# Mutating a minibinder against a Neisseria NYN domain

The target is an NYN domain-containing protein from Neisseria meningitidis, possibly just one domain of it. Its site combines a largely hydrophobic strand with neighbouring helices and loops.

Target sequence: MKTAILIDGAFFIKRVRSLGLSQNPHDAKRIADLAFRYSMLHLKDKINGTDQMDDLYRIFFYDCVPFEKKMHNPVSHRAIDFSKTPEAIFRCNLHTELKKKRKLALRLGKLSDNTAWILKPQVMKNLLKNPSTQITENDVVLDVKQKGVDMRIGLDISSITLKKQADKIIFVFW

Starting binder, 78 residues: DLEEIKKQAEEAAEILKKAFPKLNKDSSGELYATIQYREEDGESYYYLKLYTKDGALFEIYVYQFGGFIVMEIIRRKR

Computed backbone of the complex, before any changes:
Amino acid sequence: MKTAILIDGAFFIKRVRSLGLSQNPHDAKRIADLAFRYSMLHLKDKINGTDQMDDLYRIFFYDCVPFEKKMHNPVSHRAIDFSKTPEAIFRCNLHTELKKKRKLALRLGKLSDNTAWILKPQVMKNLLKNPSTQITENDVVLDVKQKGVDMRIGLDISSITLKKQADKIIFVFW
Amino acid sequence: DLEEIKKQAEEAAEILKKAFPKLNKDSSGELYATIQYREEDGESYYYLKLYTKDGALFEIYVYQFGGFIVMEIIRRKR
Repeated sequence: MKTAILIDGAFFIKRVRSLGLSQNPHDAKRIADLAFRYSMLHLKDKINGTDQMDDLYRIFFYDCVPFEKKMHNPVSHRAIDFSKTPEAIFRCNLHTELKKKRKLALRLGKLSDNTAWILKPQVMKNLLKNPSTQITENDVVLDVKQKGVDMRIGLDISSITLKKQADKIIFVFW
Repeated sequence: DLEEIKKQAEEAAEILKKAFPKLNKDSSGELYATIQYREEDGESYYYLKLYTKDGALFEIYVYQFGGFIVMEIIRRKR
């Protein structure tokens, strides 16, 4: 049986971090290795209880380009280079490590153009309790959203199954 | 933890509706198989059958594996 493995990258990263499967949440090589090894576990037929191995068509890892723009904090007006943040560096390194994996296709989408500065939830709660609380530069965070990743995954599921490129799809999404 | 798997199975059904828009045009009134809970050999999962108007059959399994929730989609011969 020919099998495709589809991984929602944002949820995979979040779940790996939540389960403590990497001590360092920015260990790009570890997380890329986990994505590959976890995918390989799905090639064994789990439903029939046999040791038959599926043929791997491809692993698709869906993510977005990291946010790398230079901006100014709306409170302090200090310049921020988002390309130098630990998360941006991690995402670049992760994508580099994933490209080294055999039969793994990195499917990168775009970020939304509608970015916004928002108050951290704890800061919002504090402000509601004490309205005289002064807002500092560390109380805001940039809200960056992905564009259309669910639709892209759905289109790929449809294309793979209808074109008979694989007999089975394994979609890892939580 | 079956409630989380059920919730994710329902969200998976919404993804499938986007993937197979012609499924919404089935005249039977059961465009989507009702999500069914199943237990086999000590393993719990949710199950769906989807039929296209052209008669293709897809079997969908939603289960937990290795700490992740997984949707398995299998194209079947009729």

The binder's strand 4 pairs with the target strand K168–F173, while its helix 1 lies near target G154–L162. Each trial is compared with the best design so far, called the reference. All structures and binding outcomes here come from computation, with no experiment behind them.

## Q8H

Which way does Q8H move binding?

Neither way, by prediction, so the reference stands. Histidine in helix 1 keeps glutamine's contacts with target F173 and W174 and adds a hydrogen bond to W174. Binder I15 meanwhile loses target F171, which may offset the gain.

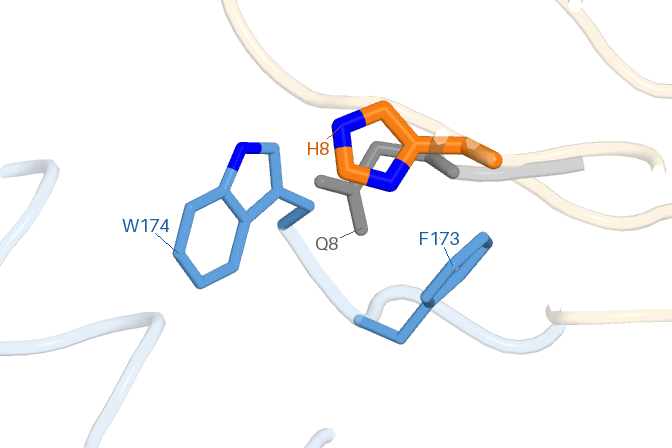
Q8H beside target F173 and W174, with the old side chain gray, the new one orange and target residues blue. The close-ups each come from a single predicted structure, whose polar contacts are dashed; some don't hold up in repeat predictions, and the text doesn't count them.

## R75P

Is R75P a favourable change?

Yes, it is predicted to be favourable and becomes the reference. Arginine, in strand 4, makes a backbone hydrogen bond with target D167 but sits near the like-charged target K164. Proline gives up both the bond and the charge, and rests against target T161.

Binder I15, L16 and A19 gain contacts with target D150, I157 and L155 respectively, though I15 loses target F171 and A19 its hydrogen bond to target S158. Less repulsion and a better-seated helix may both contribute.

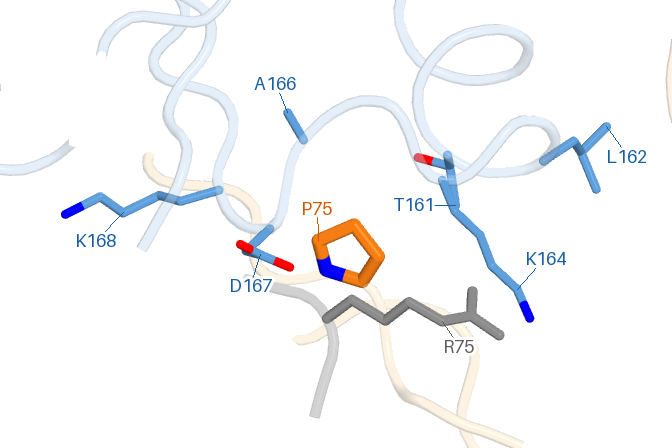
R75P with target T161, K164 and D167.

## L16R

Would you expect L16R to help the binder engage?

No, it is expected to hinder engagement and is dropped. Leucine in helix 1 meets target I157, whereas arginine finds no lasting partner. Binder E4, I15 and A19 also lose contacts, suggesting that a charge at this hydrophobic spot unsettles the helix.

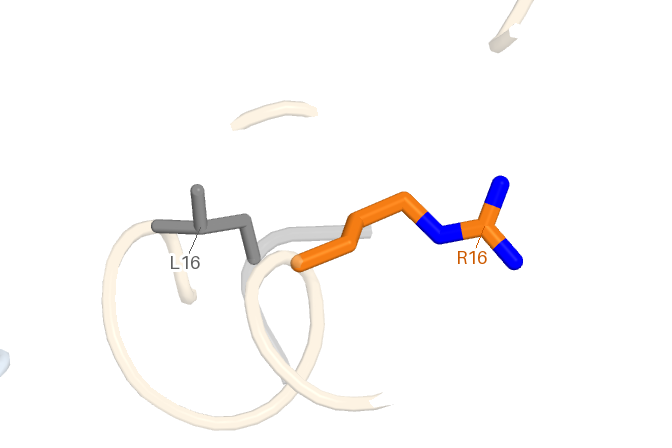
L16R, with the old binder laid onto the new pose and no target residue near enough to draw.

## P75A

If the reference acquires P75A, where does binding go?

Downward, most likely, so proline stays. Alanine restores the backbone hydrogen bond with target D167 but loses target T161, and binder F20, K22 and L23 lose contacts with target L155 or S158. Since alanine is also uncharged, proline's advantage probably involves its ring's shape or rigidity.

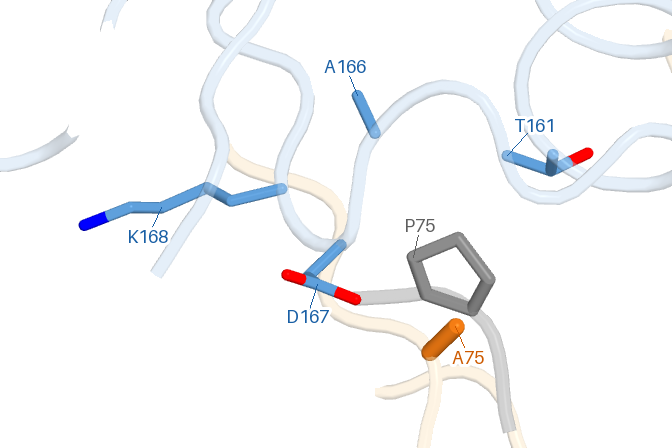
P75A with target T161 and D167.

## G67P

In which direction does G67P shift binding?

There is no predicted shift, and glycine stays. In the loop before strand 4, proline preserves the backbone hydrogen bond to target R15 and adds contact with target L19. The loop apparently accepts a rigid residue without profiting from it.

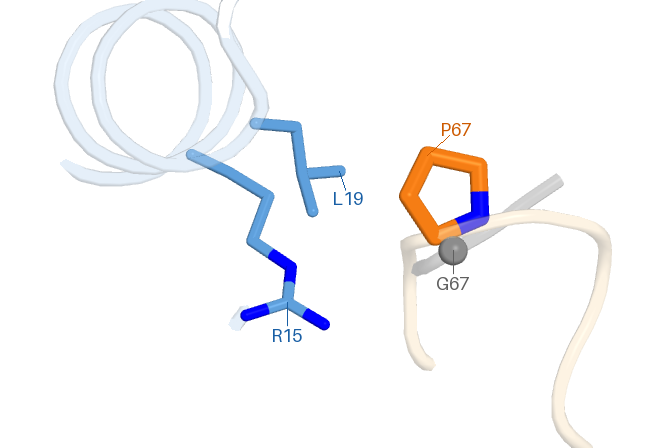
G67P with target R15 and L19.

## L16K and M71H

Could you say whether L16K with M71H is favourable?

The pair is predicted to be unfavourable and is discarded. Lysine in helix 1 loses target I157. Histidine in strand 4 keeps methionine's backbone hydrogen bond and side-chain contact with target F171, but loses target F173. Binder E4, I15 and A19 shed the same contacts as with L16R, which casts suspicion on lysine without clearing histidine.

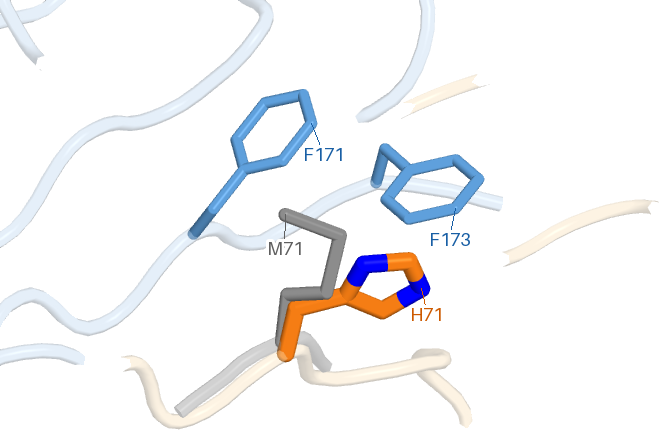
M71H with target F171 and F173.

## A12L

Should A12L help the binder engage?

Yes, the modelling says it should, and it joins the reference. Alanine in helix 1 has no consistent target contact, while leucine reaches target F171. Covering that aromatic ring with a hydrophobic side chain seems to outweigh the loss of binder E4's contact and I69's backbone hydrogen bond with target W174.

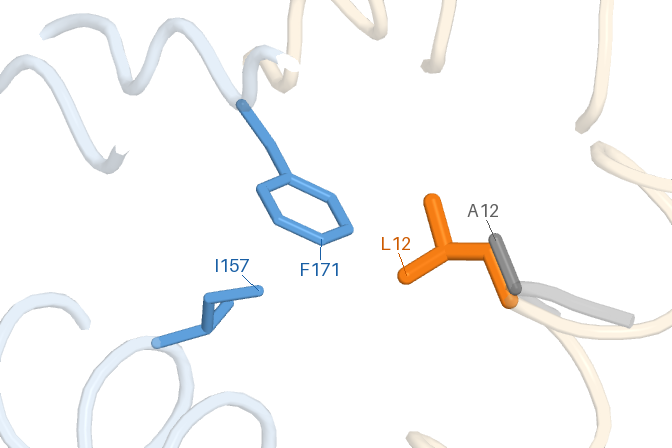
A12L with target I157 and F171.

## F65W and I74D

Suppose the reference takes F65W and I74D: where does binding move?

Probably downward, so neither is kept. Tryptophan in strand 3 still lies against target Y38, L41 and H42, but lacks phenylalanine's backbone hydrogen bond to Y38. In strand 4, isoleucine rests along target K168, whereas aspartate only grazes K168 and D167 despite the chance of a salt bridge. Either mutation could be responsible.

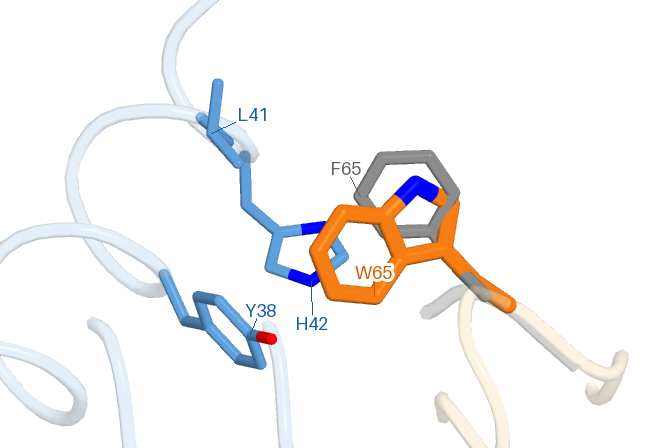
F65W with target Y38, L41 and H42.

## L23I

What does L23I do to binding?

Predicted binding stays level, and leucine remains. Both isomers, in helix 1, contact target L155 and S158, with isoleucine exchanging target S159 for L162. Similar hydrophobic bulk appears to serve equally well.

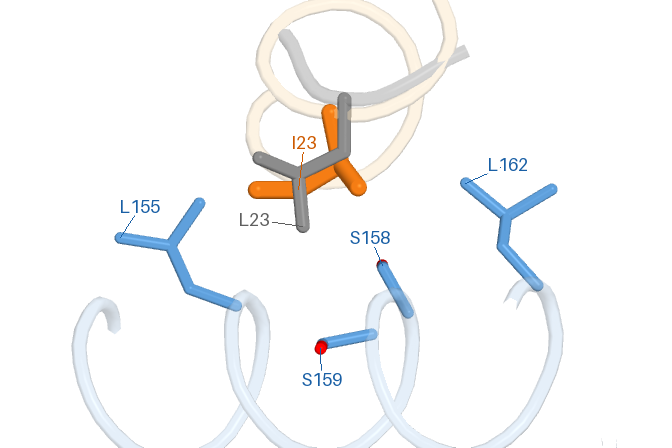
L23I with target L155, S158, S159 and L162.

## A19G and R78Y

Is A19G with R78Y favourable?

No, the prediction is strongly unfavourable, and both are dropped. Alanine in helix 1 fits against target G154 and L155, while glycine only brushes L155 and S158. At the binder's tail, tyrosine skims target T161 and L162, where arginine has no stable contact.

Despite some gains elsewhere, binder K22 and L23 lose target L155, and F20 loses its hydrogen bond to target S158. Glycine may loosen the helix, though its effect cannot be separated from tyrosine's.

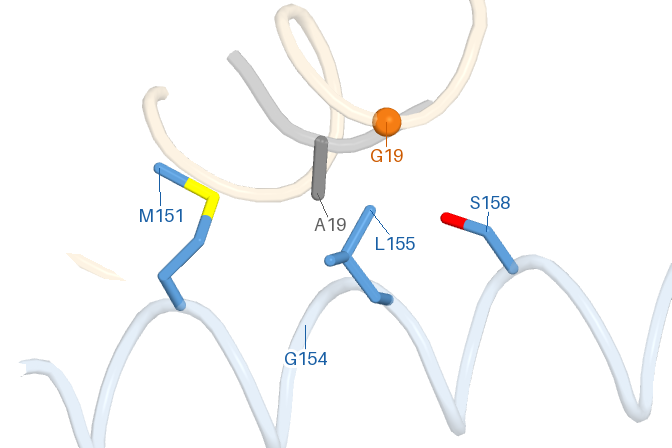
A19G with target G154, L155 and S158.

## E72F

Would E72F help engagement?

No, it is expected to hinder it, so glutamate stays. Both side chains, in strand 4, contact target K168 and I170, but with phenylalanine, binder I73 loses target I157 and binder I74 loses target K168. The bulky ring may nudge the strand out of place.

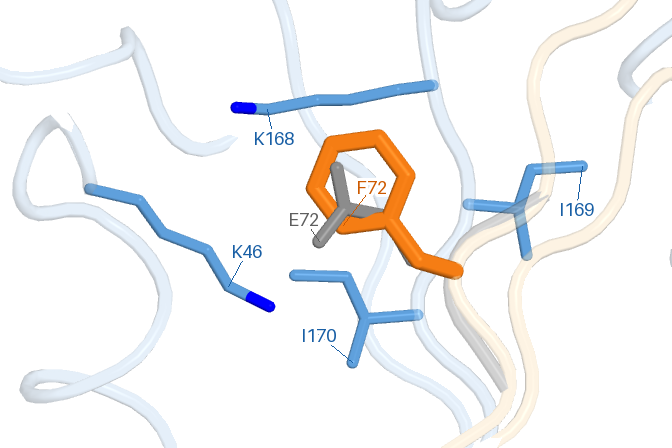
E72F with target K168 and I170.

## G67R

If G67R enters the reference, which way does binding go?

Most likely down, and it is not adopted. Arginine reaches target L19 but loses the loop's backbone hydrogen bond to target R15. Binder F65 loses target Y38, and binder F68 trades target F12 for W174. Since proline is tolerated, the trouble may be arginine's length or its charge near target R15.

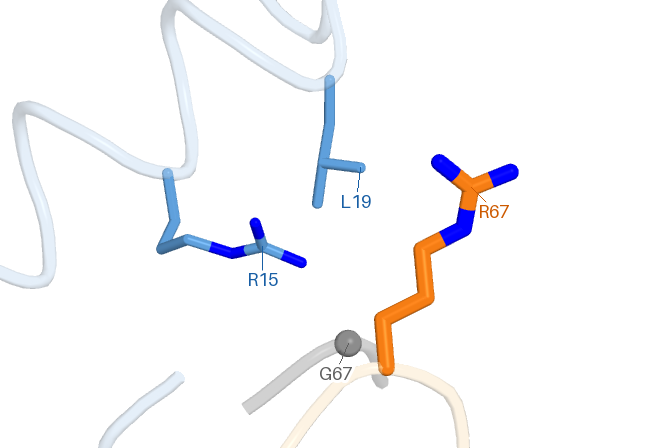
G67R with target R15 and L19.

## F65E and M71K

How does binding change with F65E and M71K?

It deteriorates sharply in the prediction, and the reference is unchanged. Glutamate abandons target Y38, L41 and H42, making only glancing contact with target R15 and L19. Lysine meets target I170 but loses methionine's contact and backbone hydrogen bond with target F171. Both put charge at largely hydrophobic patches, a plausible cause, though their shares are unknown.

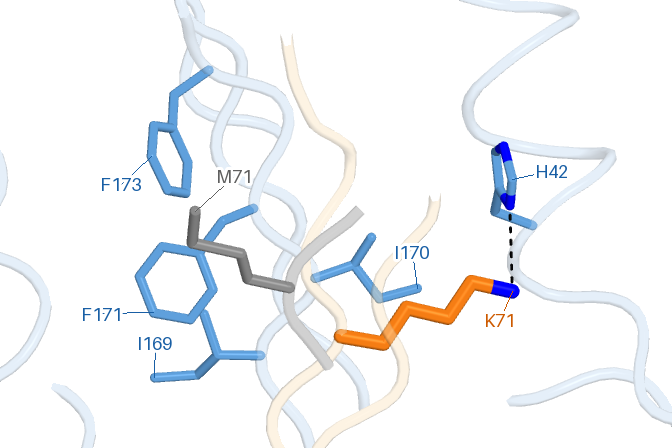
M71K with target I170, F171 and F173.

## I15T

Does I15T count as favourable?

It is computed to be neutral, so isoleucine stays. Isoleucine in helix 1 touches target D150, while the smaller threonine only skims D150, M151 and G154. Binder L16 gains target G154, perhaps compensating.

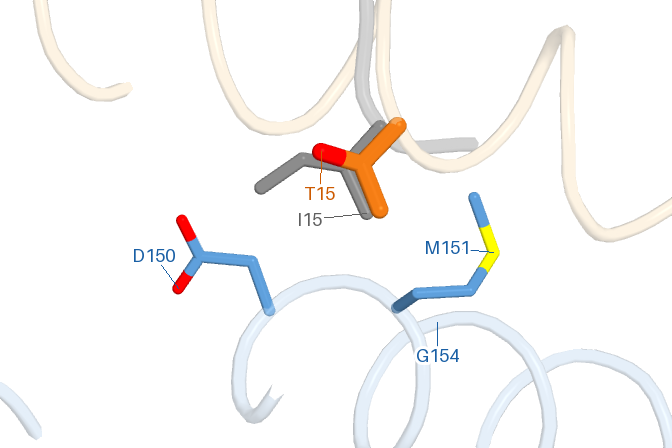
I15T with target D150, M151 and G154.

## E4H and M71A

Would you expect E4H with M71A to help?

Yes, the pair is predicted to help, and both enter the reference. Histidine, early in helix 1, meets target W174, where glutamate has no reliable contact. Alanine keeps the backbone hydrogen bond with target F171, while its side chain touches target F173 instead of F171. Binder Q8 also gains target W174.

Histidine's ring may suit the tryptophan, and alanine may let the binder settle closer, but neither can be credited alone.

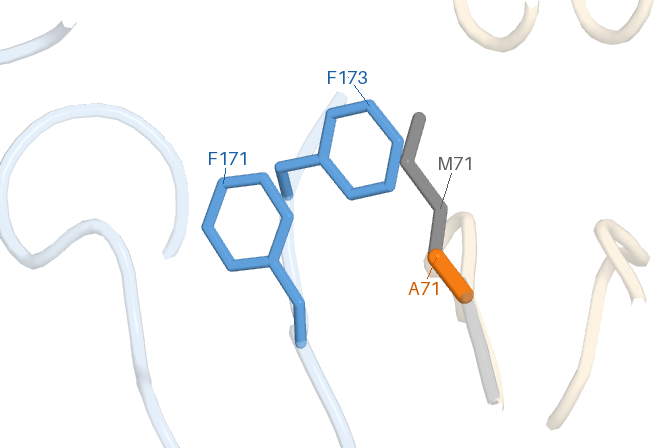
M71A with target F171 and F173.

## I15L and E72I

Were the reference to gain I15L and E72I, where would binding move?

Probably nowhere, so neither is kept. Leucine extends position 15's contact from target D150 to M151 and G154. Isoleucine at 72 keeps target K168 and swaps target I170 for I47. Both may be harmless, or their effects may cancel.

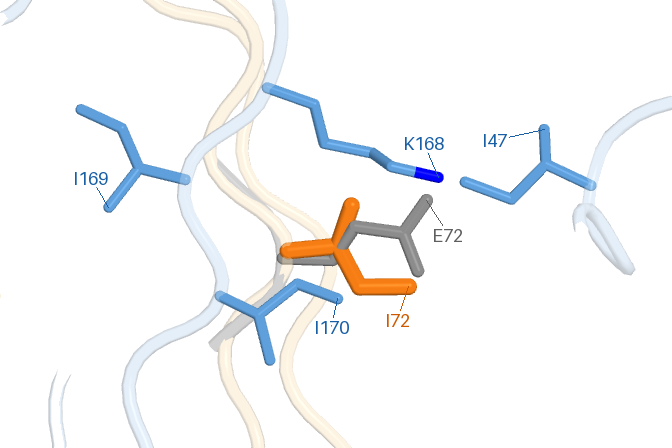
E72I with target I47, K168 and I170.

## The resulting design

The best design carries E4H, A12L, M71A and R75P. It is predicted to bind far better than the start, with a confidently modelled interface.

Final sequence: DLEHIKKQAEELAEILKKAFPKLNKDSSGELYATIQYREEDGESYYYLKLYTKDGALFEIYVYQFGGFIVAEIIPRKR

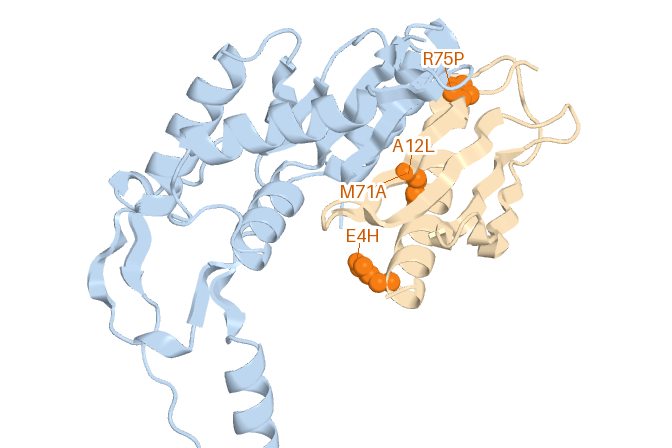
The whole final complex, with the target pale blue, the binder pale orange and side chains that differ from the start as orange spheres.

## What does this target want from a binder?

The predictions favour a paired strand flanked by hydrophobic contacts. Binder positions 69, 71 and 73 make backbone hydrogen bonds with target F173, F171 and I169. Phenylalanines at binder 65 and 68 cover the patch around target Y38, and proline at 75, against target T161, outperforms arginine and alanine.

Along binder helix 1, they favour leucine at 12 for target F171 and at 16 for target I157, alanine at 19 against target G154 and L155, and leucine or isoleucine at 23. Histidine at 4 and alanine at 71 are favoured as a pair. Binder position 15 looks tolerant.

They argue against arginine at binder 16 or 67 and phenylalanine at 72. Lysine at 16, glycine at 19, charge at 65, 71 or 74, and the other mutations paired with these are suspect, but are tested only in combination. An added contact or hydrogen bond does not by itself improve predicted binding, so it pays to check what the neighbouring residues lose.